# Acylphosphatase and a Nanobody: Worked Problems at One Interface

The target is an acylphosphatase from Bdellovibrionota.

Target sequence: MIQRRVFVSGRVQGVGFRAFTLKRAAKFTGLRGFVRNLPDGRVEALFAGANSAVSAMVEWCRKGPLLASVTDIEIKEEPFDEKLSVFSLKY

Starting nanobody sequence: QVQLQESGGGLVQAGGSLRLSCAASGSTISSYVFGWYRQAPGKLRELVAAINKGGGTEYADSVKGRFTISRDNAKNTVYLQMNSLKAEDTAVYYCNAVLLPRGRLYDYWGQGTQVTVSS

Both the structures and the changes in binding described here come from a computational model that scores predicted interfaces; none of them is measured.

## CDR2, CDR3 and the target's Leu66 and Arg11

**Trial 1.** Numbering runs sequentially along each chain. The mutation is Ala50Val/Glu58Ala/Asn96Leu/Gly103Arg in the binder. Ala50 packs against target Leu66 and Leu67. Glu58 lies on Phe20, Pro65 and Leu66 and hydrogen-bonds to the backbone of Leu66. Asn96 hydrogen-bonds to Arg11, and Gly103 only brushes Thr71. How does the variant compare with the parent sequence?

Result: The mutation is predicted to be strongly harmful, and the parent sequence stays. The model finds no placement it trusts for the variant. A likely factor is that the alanine and leucine side chains cannot make the hydrogen bonds of Glu58 and Asn96, though four changes came together.

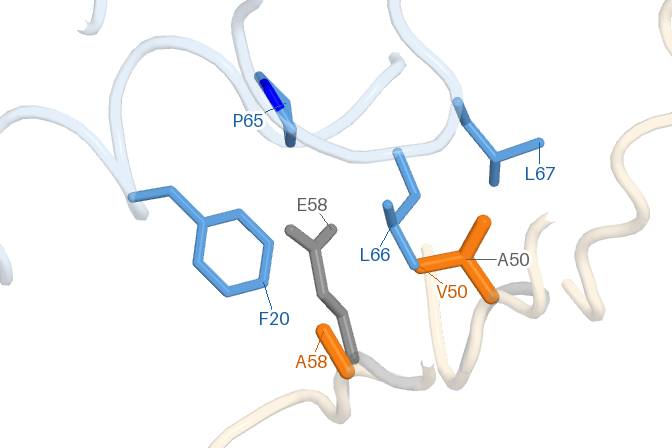
Glu58Ala and Ala50Val, with the variant laid onto the earlier design's pose, near target Phe20, Pro65, Leu66 and Leu67; old side chains are gray, new ones orange and target residues blue. Each close-up shows one of several predicted models, with close polar atoms joined by dashes; some don't hold up in repeat predictions, and the text doesn't count them.

**Trial 2.** Now take Thr57Arg/Tyr59Ser/Leu100Ile. In the parent sequence, Thr57 grazes target Leu66, Tyr59 sits loosely by Phe20 and Lys23, and Leu100 packs on Ser69. Does binding change?

Result: The variant is expected to be a weaker binder, and the parent sequence is kept. Again the pose is uncertain. Serine lacks the aromatic ring that Tyr59 holds near Phe20, which may contribute, but the trial cannot separate the three changes.

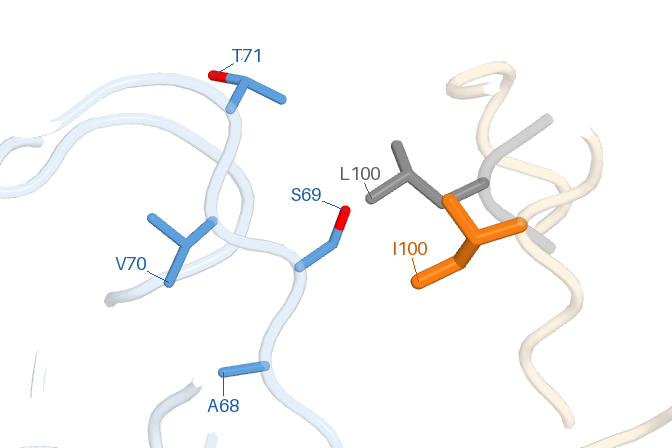
Leu100Ile, with target Ala68, Ser69, Val70 and Thr71.

## CDR1 and CDR2 beside Leu66 and Leu67

**Trial 3.** What follows from Gly35Ile/Asn52Tyr? Gly35 comes close to target Leu67 without packing firmly, while Asn52 packs on Leu66.

Result: The modelled interface deteriorates sharply, so the parent sequence is unchanged. No reliable pose emerges. Both new side chains are much larger than the old ones, and crowding against the target is a plausible cause.

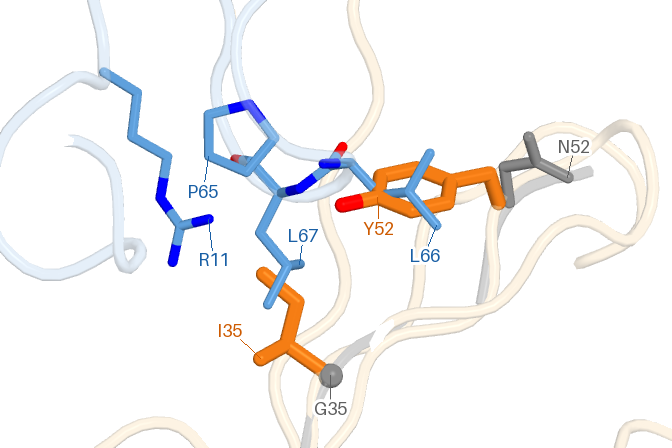
Gly35Ile and Asn52Tyr, with the variant laid onto the earlier design's pose, near target Arg11, Pro65, Leu66 and Leu67.

**Trial 4.** The mutation Val33Ile/Phe34Leu/Asn52Tyr keeps glycine at 35. Val33 packs on target Leu67, Phe34 lightly touches the same leucine, and Asn52 rests on Leu66. What is the effect?

Result: A large loss of affinity is expected, and the parent sequence carries on. The variant's position on the target is unresolved. Asn52Tyr is common to this trial and the last, so the bulk of tyrosine is a reasonable suspect, but neither trial tests it alone.

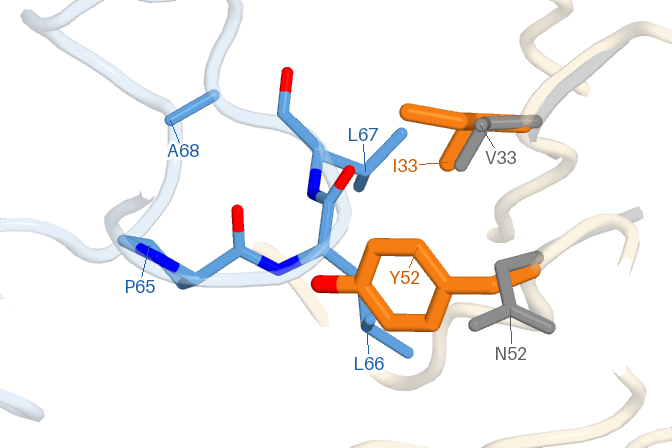
Asn52Tyr and Val33Ile, with the variant laid onto the earlier design's pose, near target Pro65, Leu66, Leu67 and Ala68.

**Trial 5.** Consider Asn52Val/Val98Lys/Leu100Lys/Leu105Gln. Asn52 packs on target Leu66, Val98 and Leu105 both pack on Arg11, and Leu100 packs on Ser69. Can CDR3 accept these more polar side chains?

Result: The combination is predicted to be highly deleterious, and the parent sequence remains in place. The model gives no dependable pose. Lys98 would bring a positive charge towards the positive Arg11, so repulsion is a likely part of the problem.

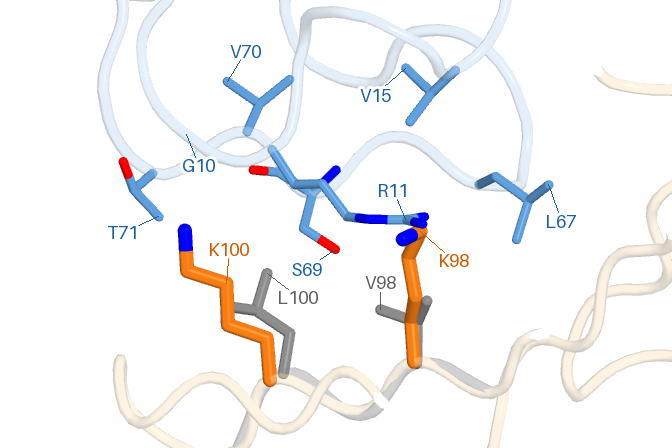
Val98Lys and Leu100Lys, with the variant laid onto the earlier design's pose, near target Gly10, Arg11, Val15, Leu67, Ser69, Val70 and Thr71.

## Loop tips and the middle of CDR2

**Trial 6.** In Ser31Leu/Gly56Asn/Pro101Glu, neither Ser31 nor Pro101 has a steady target contact, and Gly56 only skims target Leu66. Do changes at such positions matter?

Result: The variant is expected to be a stronger binder and becomes the new parent sequence. Yet the contacts stay essentially the same: Asn56 still only skims Leu66, and Leu31 and Glu101 remain clear of the target. The contacts do not explain the gain, nor show which mutation brings it.

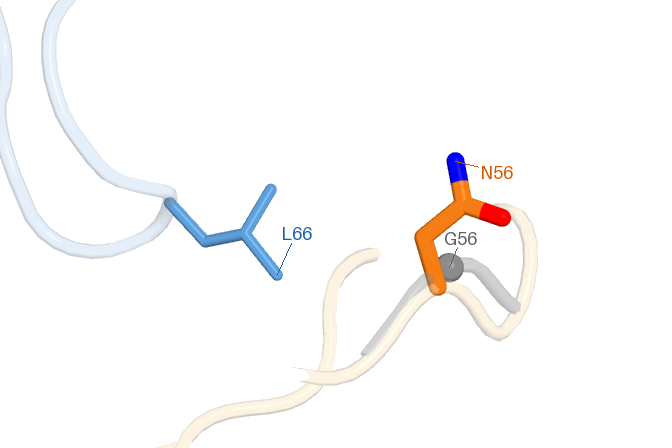
Gly56Asn beside target Leu66.

**Trial 7.** Starting from that new parent sequence, the mutation is Leu31Thr/Val33Ile/Asn52Asp/Glu101Pro. Val33 now packs on both target Leu66 and Leu67, and Asn52 packs on Leu66. Leu31 and Glu101 have no steady contact. Which way does the prediction go?

Result: The mutation is predicted to be harmful, and the parent sequence is retained. Ile33 keeps Leu67 but no longer packs on Leu66; Asp52 still packs there, while positions 31 and 101 stay out of contact. The reduced contact at position 33 may contribute.

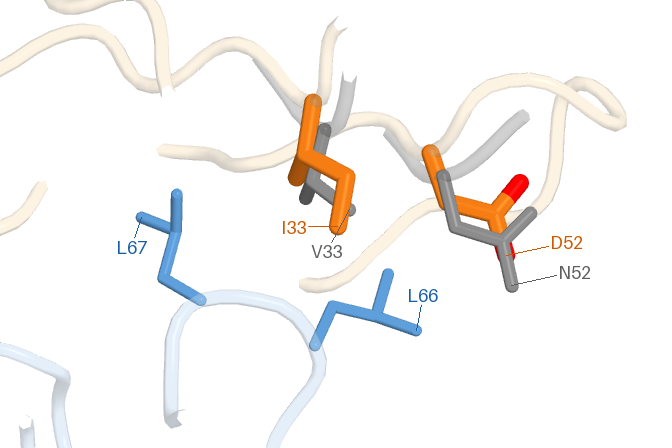
Val33Ile and Asn52Asp, with target Leu66 and Leu67.

**Trial 8.** How does the interface respond to Ala50Pro/Asn96Ile/Leu100Glu? Ala50 packs on target Leu66 and Leu67, Asn96 hydrogen-bonds to Arg11, and Leu100 packs on Ser69.

Result: The modelled interface deteriorates severely, leaving the parent sequence as it was. The variant's pose cannot be trusted. Isoleucine's side chain cannot replace the hydrogen bond from Asn96, a probable cost, although the other two changes may matter as much.

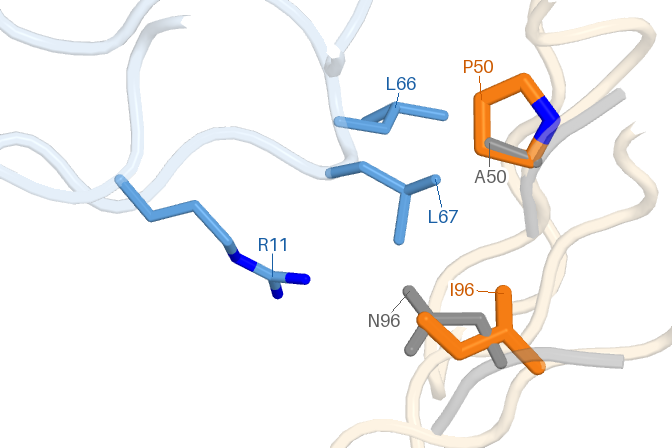
Ala50Pro and Asn96Ile, with target Arg11, Leu66 and Leu67.

**Trial 9.** Leu31Thr/Asn52Asp/Asn56Gly/Glu101Pro leaves Val33 alone. Asn52 packs on target Leu66 and Asn56 barely reaches it; Leu31 and Glu101 make no steady contact. Is this version neutral?

Result: No, it is expected to reduce affinity, and the parent sequence stands. Every listed contact is the same as before, so the contacts give no reason. Because Val33 is untouched, Val33Ile is not needed for a combination of this kind to score worse.

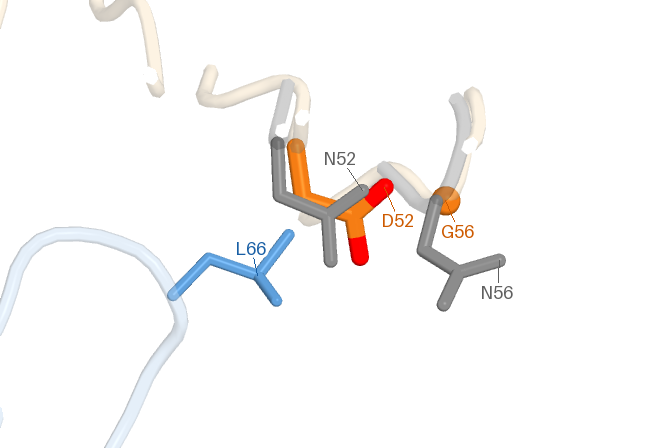
Asn52Asp and Asn56Gly, with target Leu66.

## Glu58 and its neighbours

**Trial 10.** The mutation Phe34Val/Ala50Trp/Glu58Ile puts greasy side chains in CDR1 and CDR2. Phe34 lightly touches target Leu67, Ala50 packs on Leu66 and Leu67, and Glu58 packs on Phe20, Pro65 and Leu66 while hydrogen-bonding to the backbone of Leu66. Does the added hydrophobic surface help?

Result: The variant is expected to be a far weaker binder, and the parent sequence is not replaced. No convincing pose is found. Tryptophan is far larger than alanine and may not fit against the two leucines, while isoleucine cannot supply Glu58's hydrogen bond.

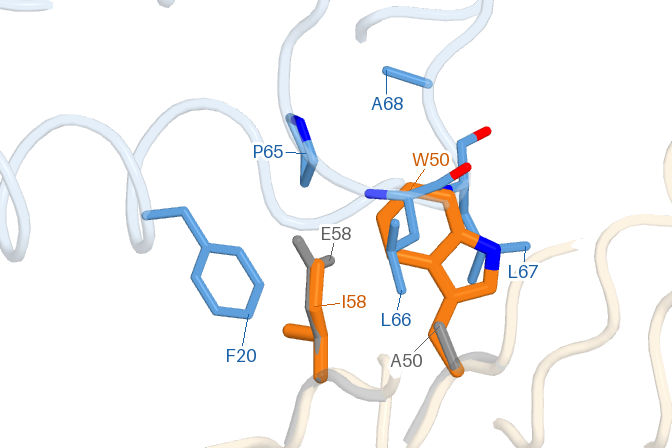
Glu58Ile and Ala50Trp, with the variant laid onto the earlier design's pose, near target Phe20, Pro65, Leu66, Leu67 and Ala68.

**Trial 11.** Next is Glu58Tyr/Tyr59Gln/Leu100Gly/Leu105Phe. Glu58 has the contacts just described, Tyr59 lies loosely by target Phe20 and Lys23, Leu100 packs on Ser69, and Leu105 packs on Arg11. What is predicted?

Result: A strongly deleterious effect is predicted, and the parent sequence is kept. The model cannot place the variant with confidence. Glycine has no side chain with which to repeat the packing of Leu100, which may be one of several costs.

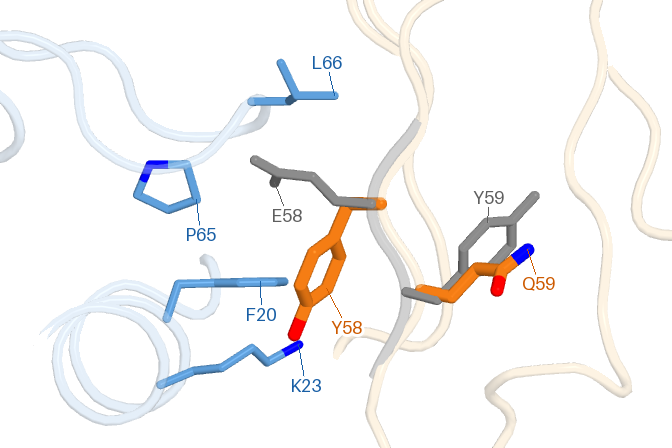
Glu58Tyr and Tyr59Gln, with the variant laid onto the earlier design's pose, near target Phe20, Lys23, Pro65 and Leu66.

## Outlying loop positions and CDR1

**Trial 12.** Thr28Gly/Gly54Arg changes one residue in CDR1 and one in CDR2. Neither Thr28 nor Gly54 has a steady contact with the target. Is the pair silent?

Result: It is predicted to be beneficial, and the variant becomes the parent sequence. Gly28 and Arg54 are also without steady contacts, so the gain has no visible explanation at the interface, and the two mutations cannot be ranked against each other.

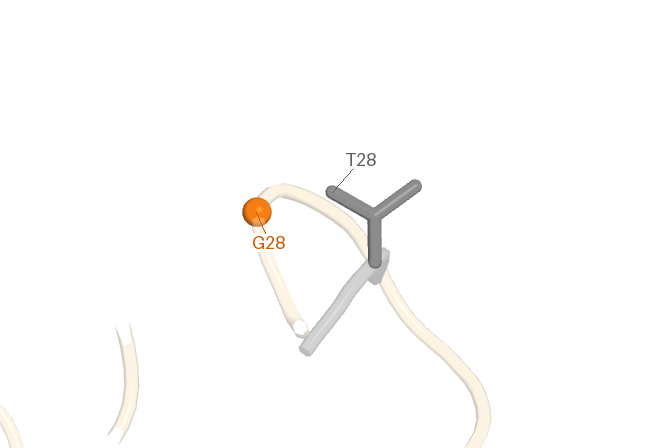
Thr28Gly, with the old binder laid onto the new pose and no target residue close enough to be drawn.

**Trial 13.** Val33Ile/Asn52Asp/Leu99Gly/Glu101Pro is made on this updated parent sequence. Val33 packs on target Leu66 and Leu67, and Asn52 on Leu66; Leu99 and Glu101 have no steady contact. What happens to the interface?

Result: A large drop in affinity is expected, and the parent sequence survives. Ile33 now packs only on Leu66, Asp52 keeps its contact, and the unmutated Leu100 no longer packs on Thr71. Glycine at 99 may loosen CDR3, which would fit that last change.

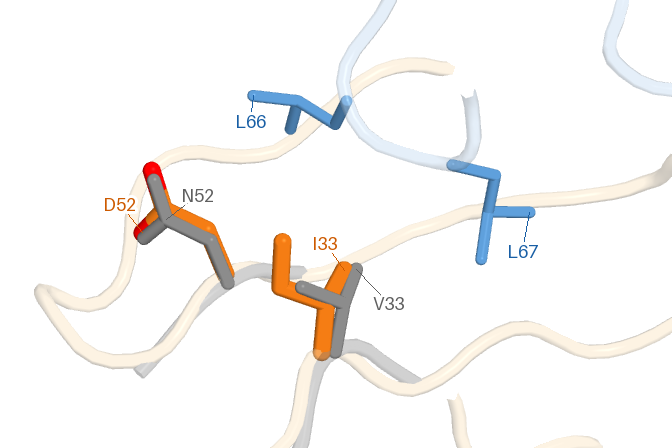
Val33Ile and Asn52Asp, with target Leu66 and Leu67.

## Charge at Arg11 and packing at the leucines

**Trial 14.** Glu58Trp/Asp107Arg alters two acidic residues. Glu58 packs on target Phe20, Pro65 and Leu66 and hydrogen-bonds to the Leu66 backbone; Asp107 forms a salt bridge with Arg11. Can the interface tolerate it?

Result: The mutation is predicted to be severely harmful, so the parent sequence holds. The pose is not reliable. Arg107 would set positive against positive at Arg11, turning an attraction into a likely repulsion.

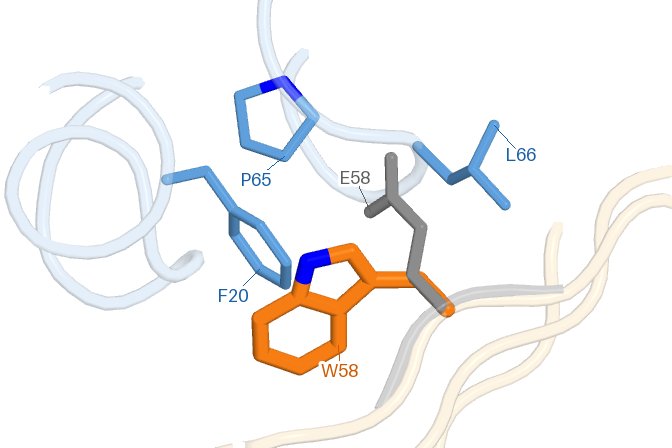
Glu58Trp, with the variant laid onto the earlier design's pose, near target Phe20, Pro65 and Leu66.

**Trial 15.** What does Val33Ala/Leu99Asn/Gly103Arg/Tyr106Val do? Val33 packs on target Leu66 and Leu67, while the other three residues have no steady target contact.

Result: The modelled interface improves, and this variant is the new parent sequence. Ala33 barely meets Leu67, but the surroundings shift: Leu47 gains packing on Val15, Asn56 on Leu66 and Leu100 on Leu67. In exchange, Ala50 and Asn52 no longer pack on Leu66, nor Leu100 on Ser69. The smaller Ala33 may give its neighbours room to resettle, though the other mutations could share the credit.

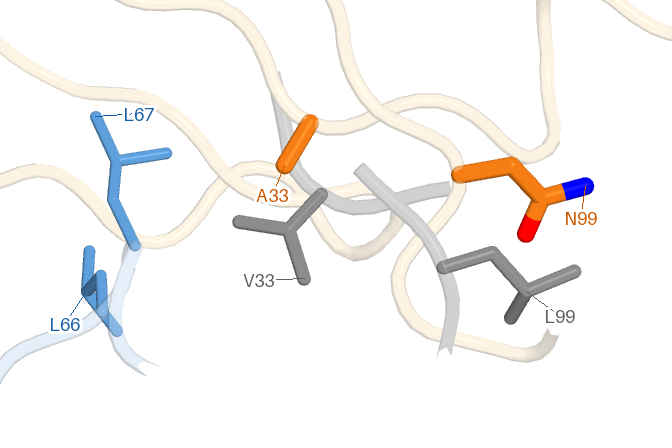
Val33Ala and Leu99Asn, with target Leu66 and Leu67.

**Trial 16.** Ala50Lys/Asn56Gly is applied to that parent sequence. Ala50 packs on target Leu67, and Asn56 now packs on Leu66. What is the consequence?

Result: Affinity is expected to fall greatly, and the parent sequence is unchanged. The model offers no firm pose. Lysine places a long, charged side chain where a small nonpolar one meets a leucine, a probable mismatch; glycine also lacks the side chain that Asn56 uses.

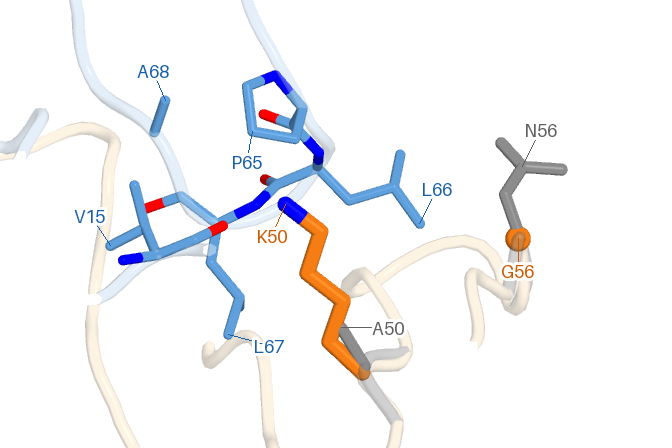
Ala50Lys and Asn56Gly, with the variant laid onto the earlier design's pose, near target Val15, Pro65, Leu66, Leu67 and Ala68.

**Trial 17.** Leu31Ile/Ala33Ile/Asn52Asp/Glu101Pro enlarges position 33. Ala33 barely meets target Leu67, Asn52 barely meets Leu66, and Leu31 and Glu101 have no steady contact. Does more bulk in CDR1 pay?

Result: The variant is predicted to be much the weaker binder, and the parent sequence remains. Ile33 does pack on Leu67, Asp52 on Leu66 and Leu100 on Ser69, but Asn56 loses its packing on Leu66 and Val98 its packing on Arg11. The larger Ile33 may disturb the arrangement, so added local contact need not mean a better interface.

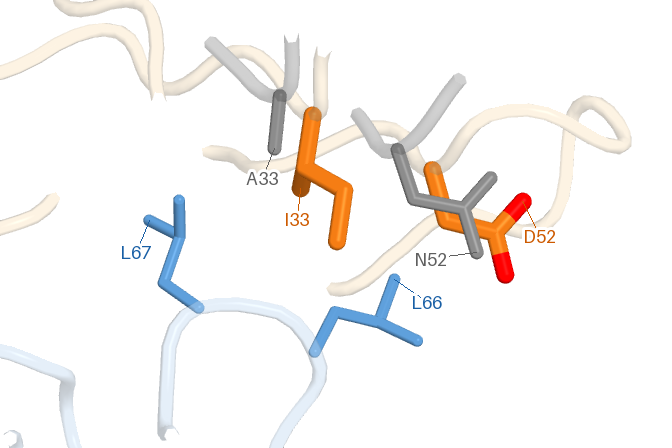
Ala33Ile and Asn52Asp, with target Leu66 and Leu67.

## The final design and what the target wants

The overall best is the variant from trial 15, which also carries the mutations of trials 6 and 12. It is predicted to be a far stronger binder than the starting nanobody.

Final nanobody sequence: QVQLQESGGGLVQAGGSLRLSCAASGSGISLYAFGWYRQAPGKLRELVAAINKRGNTEYADSVKGRFTISRDNAKNTVYLQMNSLKAEDTAVYYCNAVNLERRRLVDYWGQGTQVTVSS

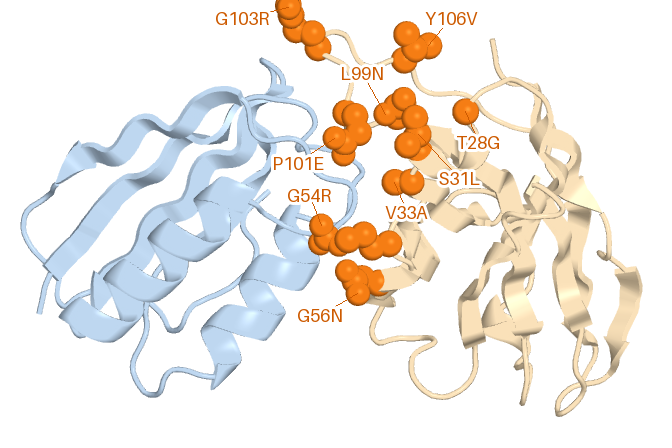
The whole final complex, with the target pale blue, the binder pale orange and the side chains that differ from the start shown as orange spheres.

The predictions favor a binder that meets target Leu66 and Leu67 with compact, well-fitted side chains. Ala50 is best left small: valine, proline, tryptophan and lysine all appear in losing combinations. At position 33, alanine belongs to the best design, while isoleucine appears only in losing ones. Asn52 is also best kept, since tyrosine, valine and aspartate never appear in a winning variant, though none is tested alone. Asn56 suits its place beside Leu66, and Tyr37 and Leu47 add packing that no trial tests.

Glu58 deserves particular care. It combines packing on Phe20, Pro65 and Leu66 with a hydrogen bond to the Leu66 backbone, and alanine, isoleucine, tyrosine and tryptophan all accompany large predicted losses.

Around Arg11, the model favors an acid at 107, a hydrogen-bonding asparagine at 96, and nonpolar Val98 and Leu105. Added positive charge here is best avoided. Asp61 pairs with Lys23 in the same spirit, but is never varied. Leu100 is worth keeping as a nonpolar contact, even though its partner shifts from Ser69 to Leu67.

Finally, positions without steady contacts still deserve testing. Changes at 28, 31, 54, 99, 101, 103 and 106 all take part in predicted gains, but they arrive in groups, and their separate contributions remain unknown.